# Mutating a minibinder against a Caenogastropoda C-type lectin domain-containing protein

The target was a C-type lectin domain-containing protein from Caenogastropoda.

Target sequence: MEHVSYLCVFALLFVAANGQQCRDGWTYDAVRGSCYAIPTGAEGNWAEAMGYCSAMSSELAVIESKGEQDFLVNLINKTKASLVHDKDFWIGAVDILEEGVFIWANRLTQVETYFWGQGQPDNAHGRQGCLRMESELGWAWGDGACSSTEYFICEQEAEGR

Starting minibinder: NEERREFFRQFRELFDEFEEAARELRAARRRRRHHGHHRGDREEEERLLQRLQDLLRARSALRRQFNREQ

No affinities were measured here, and every structure and binding outcome is a computed prediction.

## Step 1: R63->V

Computed binding went down with R63->V. In the starting design, this arginine on the binder's second helix lay against target S54 and S57 and hydrogen-bonded to the backbone of target S58. The mutant could not be placed reliably, but valine probably lacked the reach and hydrogen-bond donors that this serine-rich patch favored.

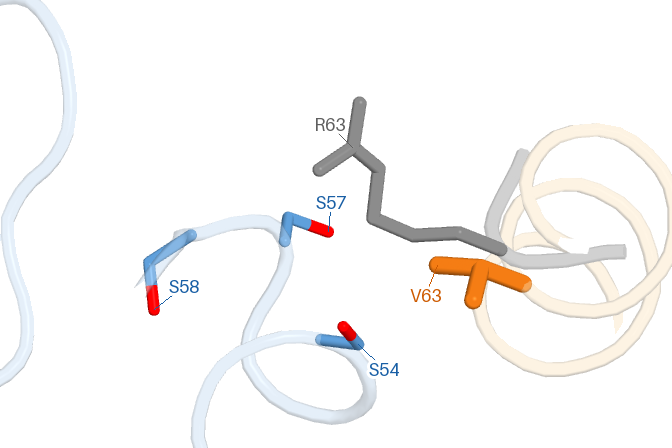
R63->V, with the old side chain in gray, the new one in orange and target S54, S57 and S58 in blue. Each close-up shows one of several predicted models, with close polar atoms joined by dashes; some don't hold up in repeat predictions, and the text doesn't count them.

## Step 2: E19->F

E19->F, on the binder's first helix, was expected to reduce affinity. The glutamate had rested against target I96, presumably through its methylene groups. An aromatic ring can suit an isoleucine neighbor, yet no dependable binding geometry emerged, so added hydrophobicity was apparently not enough.

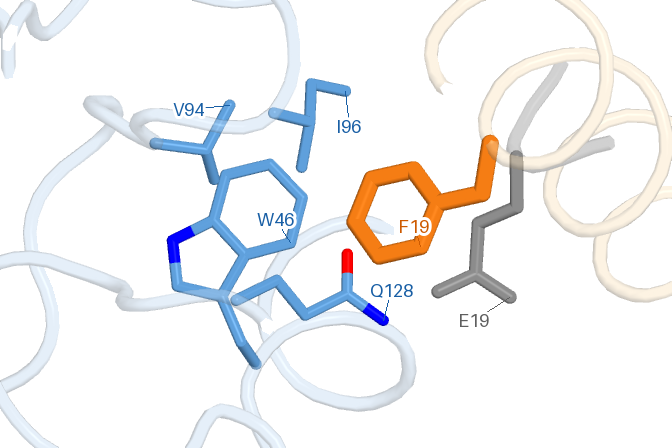
E19->F with target W46, V94, I96 and Q128.

## Step 3: E19->Q

The mutation E19->Q was predicted to be damaging, and left the binder's placement uncertain. Glutamine keeps roughly the shape of glutamate, so the old contact with target I96 did not explain the loss. Both replacements at this position removed a negative charge, which suggested that the charge mattered.

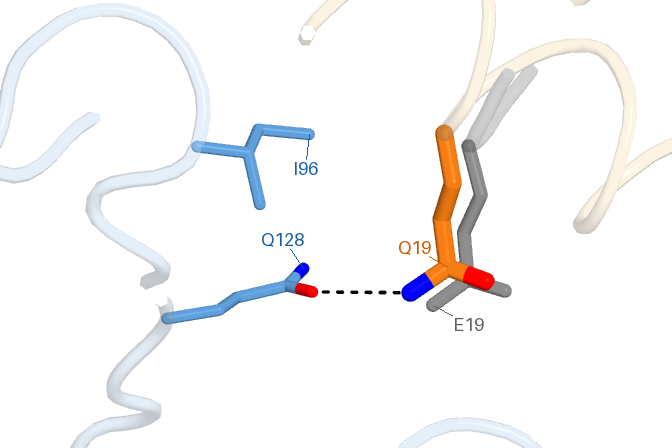
E19->Q beside target I96 and Q128.

## Step 4: L56->F

With L56->F, computed binding went down sharply. The leucine, on the second helix, had packed against L108 in a target loop. No trustworthy complex was obtained for the mutant, possibly because the larger, rigid ring did not fit against that loop.

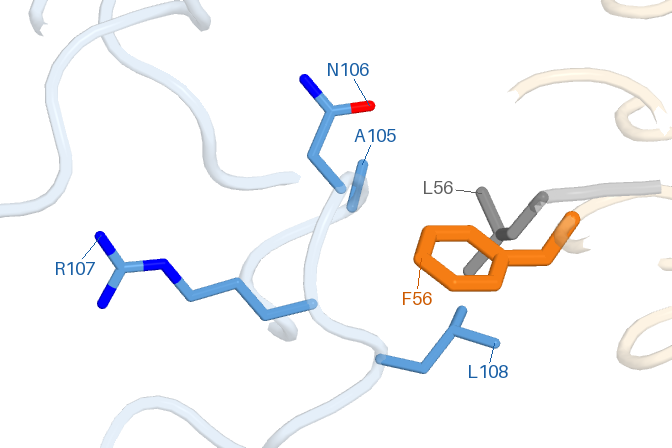
L56->F with target A105, N106, R107 and L108.

## Step 5: R30->E

R30->E was predicted to be tolerated, with binding essentially unchanged. Neither side chain at this first-helix position kept a steady contact with the target, which probably explained why reversing the charge mattered so little. The starting design remained the running best.

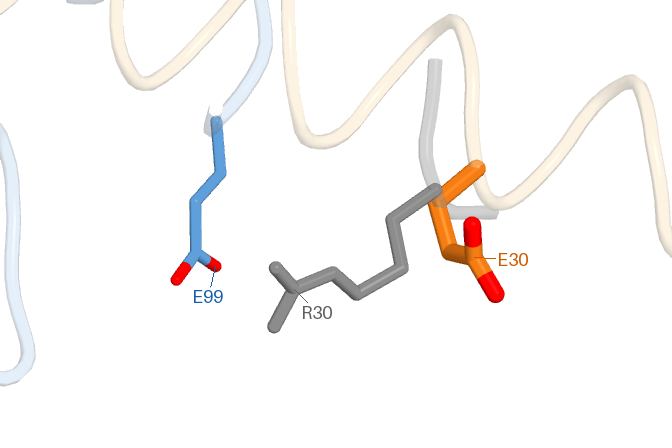
R30->E shown with target E99.

## Step 6: L52->Q

On the binder's second helix, L52->Q was expected to reduce affinity. The leucine had only grazed target L97 and L108, yet the mutant had no well-defined binding mode. A polar amide may have been a poor neighbor for those leucines, or may have disturbed packing between the binder's own helices.

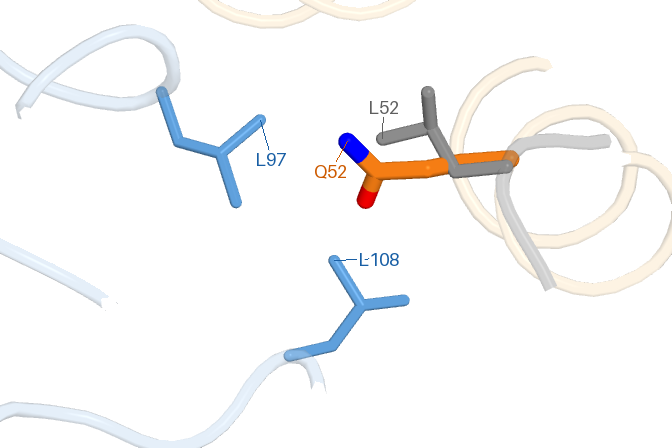
L52->Q laid onto the earlier design's pose, with target L97 and L108.

## Step 7: L52->Y

L52->Y was predicted to be severely damaging. The light contact with target L97 and L108 gave way to a complex that could not be modelled with confidence. Taken with the glutamine result, this suggested that the position preferred an aliphatic side chain, with tyrosine's bulk perhaps adding a further penalty.

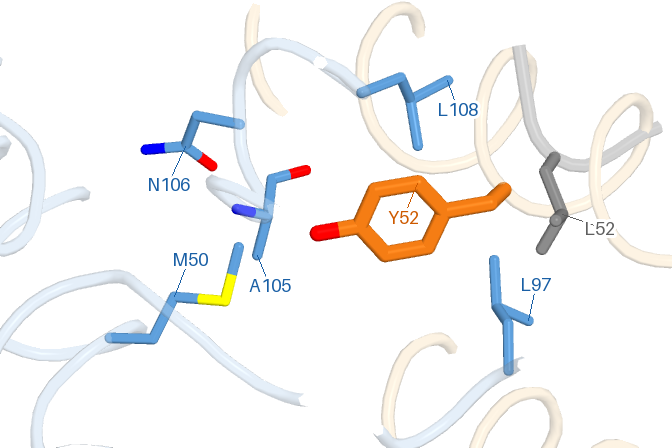
L52->Y with target M50, L97, A105, N106 and L108.

## Step 8: R59->K

Computed binding fell with R59->K. The second-helix arginine had hydrogen-bonded to target N106, while the lysine's contacts could not be established. Since the positive charge was retained, the likely loss was the reach and hydrogen-bonding geometry of the guanidinium group.

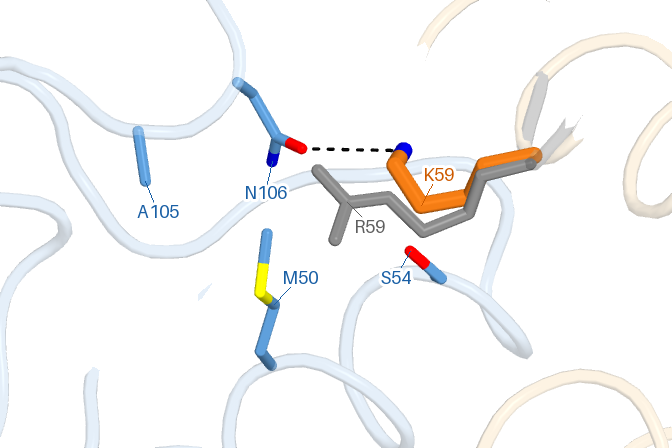
R59->K with target M50, S54, A105 and N106.

## Step 9: R23->D

R23->D was expected to reduce affinity greatly. This first-helix arginine had no persistent target contact and the mutant's position was unresolved, so contacts did not explain the result. Aspartate's low helix propensity, or repulsion from binder E19 one turn away, might have contributed.

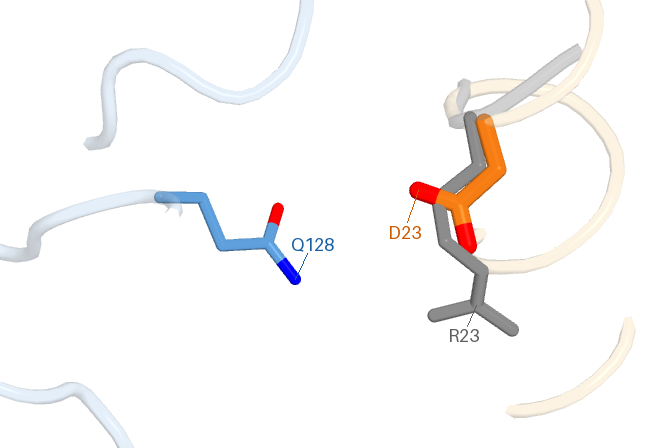
R23->D superimposed on the earlier design's pose, with target Q128.

## Step 10: R26->Q

Computed binding dropped steeply with R26->Q. From the first helix, the arginine had hydrogen-bonded to the backbone of target D95, lain along target L97 and E99, and formed a salt bridge with that glutamate. No reliable arrangement was found with glutamine, which was probably too short for this acidic loop and lacked the complementary charge. The running best was still the starting design.

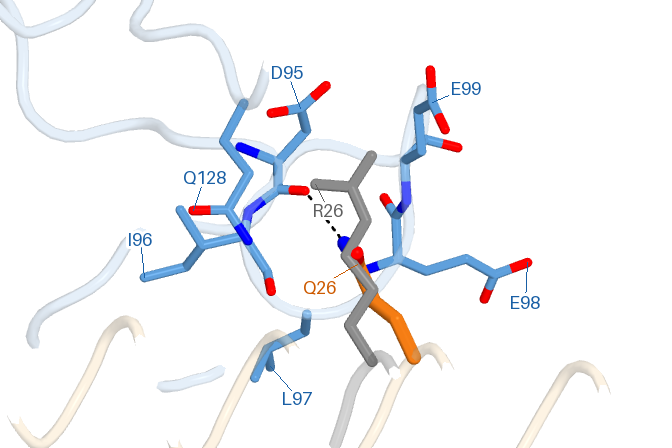
R26->Q with target D95, I96, L97, E98, E99 and Q128.

## Step 11: L56->I

L56->I was predicted to be advantageous and became the running best. Isoleucine kept leucine's contact with target L108 and also packed against target N106. Farther along the second helix, binder N67 gained a hydrogen bond to the backbone of target S54. Given the phenylalanine result, shape seemed to matter here: branching closer to the backbone may have fitted the loop without adding volume.

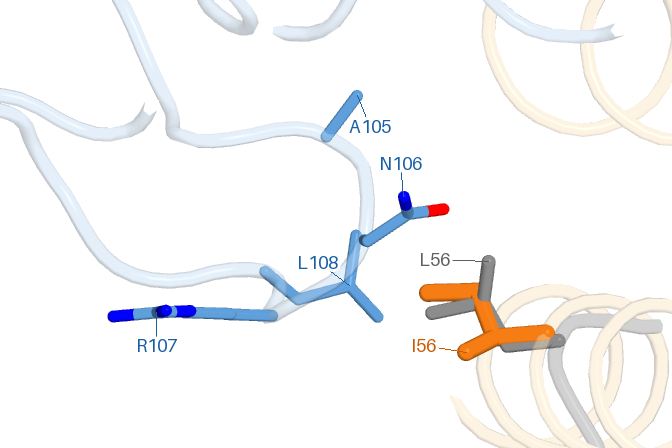
L56->I with target A105, N106, R107 and L108.

## Step 12: A22->M

Made on the new running best, A22->M sent computed binding far down. The first-helix alanine had sat against target I96, whereas the mutant had no convincing docked position. A methyl group in direct contact implies a close approach, so methionine may have pushed the helix away from the loop.

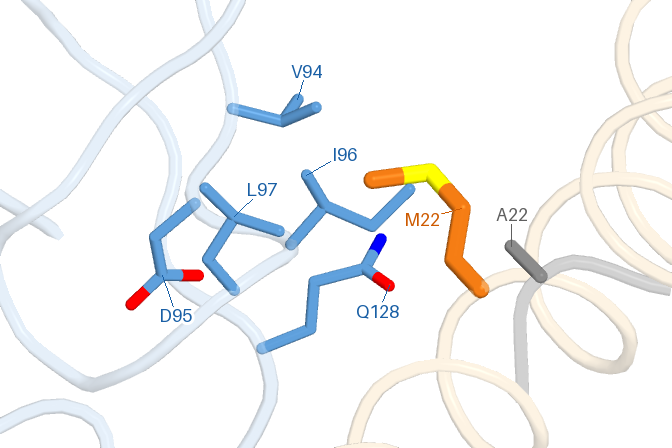
A22->M with target V94, D95, I96, L97 and Q128.

## Step 13: F7->M

F7->M was predicted to be highly damaging. Near the start of the binder's first helix, the phenylalanine had covered S54 and A55 on the target's helix. Where methionine would sit remained unclear, but a flexible chain plausibly covered these small residues less well than a flat ring.

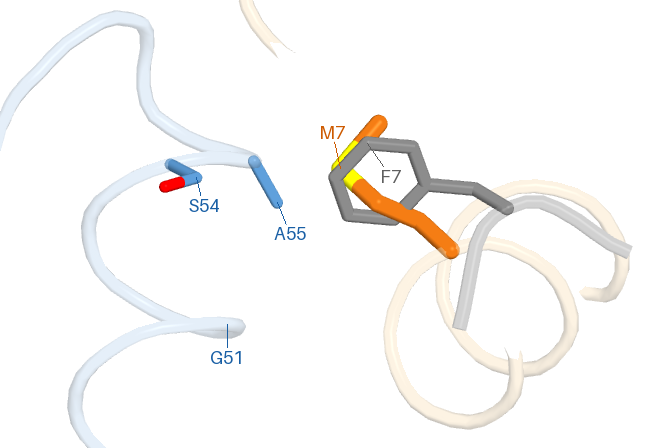
F7->M with target G51, S54 and A55.

## Step 14: F15->M

Computed binding went up markedly with F15->M, which joined L56->I in the running best. The first-helix methionine touched target W46, A47 and M50, just as phenylalanine had, and binder L25 gained a contact with target L97. Those unchanged partners at position 15 did not account for so large a gain. Perhaps the different side-chain shape let the helix settle better against the target.

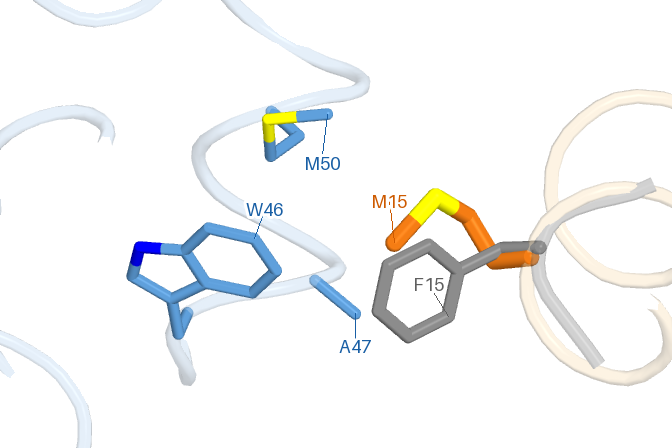
F15->M with target W46, A47 and M50.

## Step 15: A22->N

A22->N was expected to reduce affinity substantially relative to the double mutant. Alanine's contact with target I96 was again replaced by an uncertain binding mode. Asparagine is polar and methionine nonpolar, but both are larger than alanine, so lack of room was the simplest shared explanation.

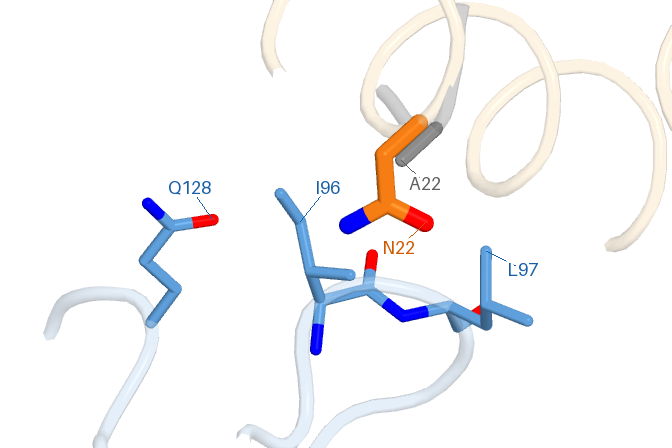
A22->N overlaid on the earlier design's pose, with target I96, L97 and Q128.

## Step 16: M15->W

M15->W left computed binding about level. Tryptophan retained the contacts with target W46, A47 and M50 and also reached target I96. Binder F18 picked up target I96 too, while binder L25 lost target L97, and these changes may have offset each other. Tolerance of such a large ring argued against methionine having helped simply by being smaller than phenylalanine. The running best kept M15.

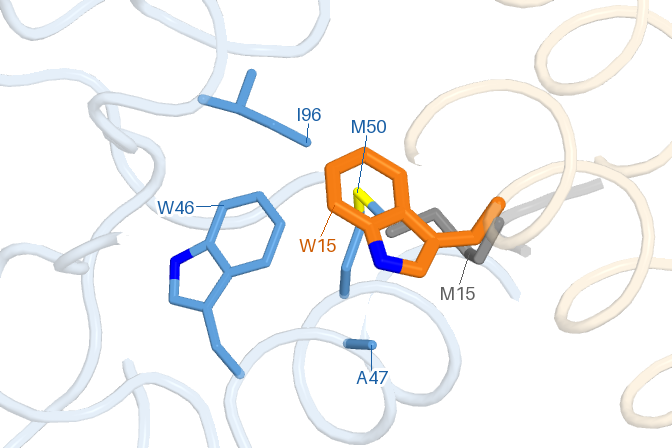
M15->W with target W46, A47, M50 and I96.

## Step 17: S60->H

On the second helix, S60->H was predicted to be tolerated, with no clear gain. Serine had made no lasting target contact, and histidine only brushed target N106, consistent with a position at the edge of the interface. Binder R63 regained the hydrogen bond to the target S58 backbone seen in the starting design. The mutation was not carried forward.

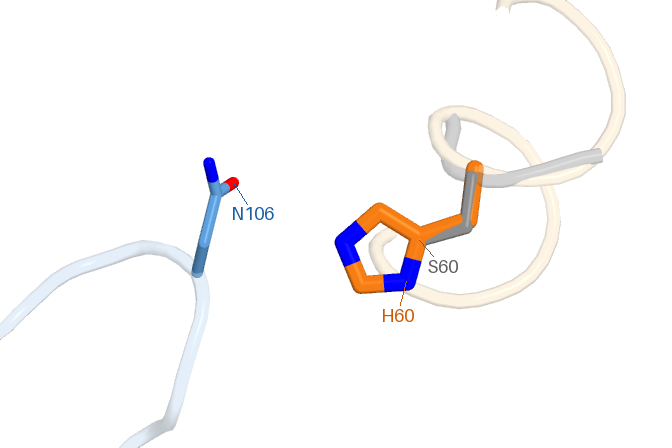
S60->H beside target N106.

## Step 18: L52->I

Predicted affinity hardly moved with L52->I. Where leucine had lightly touched target L97 and L108, isoleucine packed more definitely against L108, as did binder Q53. Binder R29 gained a salt bridge to target E98, and binder F18 switched from target L108 to I96. The result fitted an aliphatic preference at this position, but the added contacts brought no net benefit, and the running best kept L52.

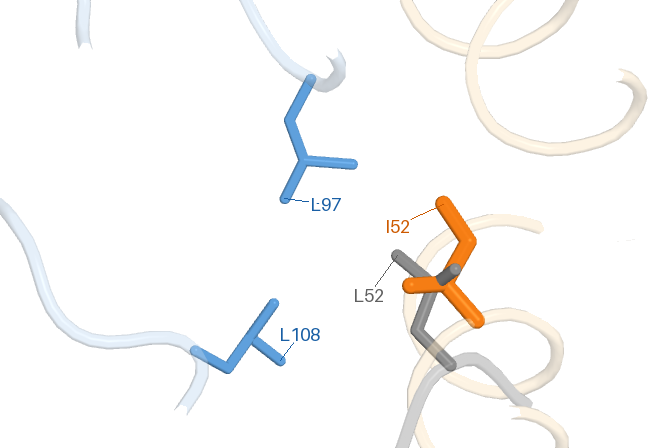
L52->I with target L97 and L108.

## The final design: L56->I and F15->M

The best design overall carried L56->I and F15->M. Its computed binding was far better than that of the starting design, and its interface was modelled with confidence.

Final minibinder: NEERREFFRQFRELMDEFEEAARELRAARRRRRHHGHHRGDREEEERLLQRLQDLIRARSALRRQFNREQ

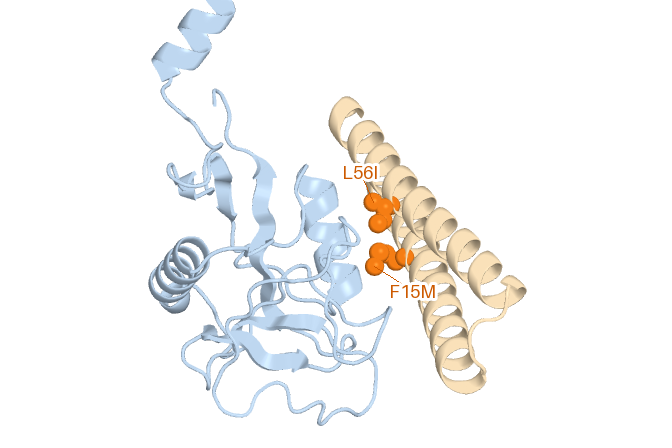
The whole final complex, with the target in pale blue, the binder in pale orange and the side chains from L56->I and F15->M as orange spheres.

## What the predictions favored

Against the target's helix, the predictions favored broad nonpolar coverage. Binder F7, F8, F11 and F66 together covered target M50, G51, Y52, S54 and A55. Of these phenylalanines only F7 was mutated, and its ring was strongly preferred to methionine. Binder position 15, facing target W46, A47 and M50, did best with methionine or tryptophan.

Against the target's loops, compact aliphatic side chains were favored: alanine at binder position 22 beside target I96, isoleucine at 56 against target N106 and L108, and leucine or isoleucine at 52.

Around this core, the predictions favored keeping binder E19 and the arginines at 23, 26, 59 and 63. In the final model, R59 hydrogen-bonded to target N106, while R26 lay against target L97 and E99 and R63 against target S54 and S57, both without their initial polar bonds. Binder R12 formed a salt bridge with target E48, and binder N67 hydrogen-bonded to target S54 and S57, though neither position was tested.

By these predictions, the things to avoid were larger residues at binder position 22, aromatic bulk at 52 or 56, a polar residue at 52, and removing the charge at 19. Replacing those arginines was also unfavorable, even for R23, which had no steady partner on the target.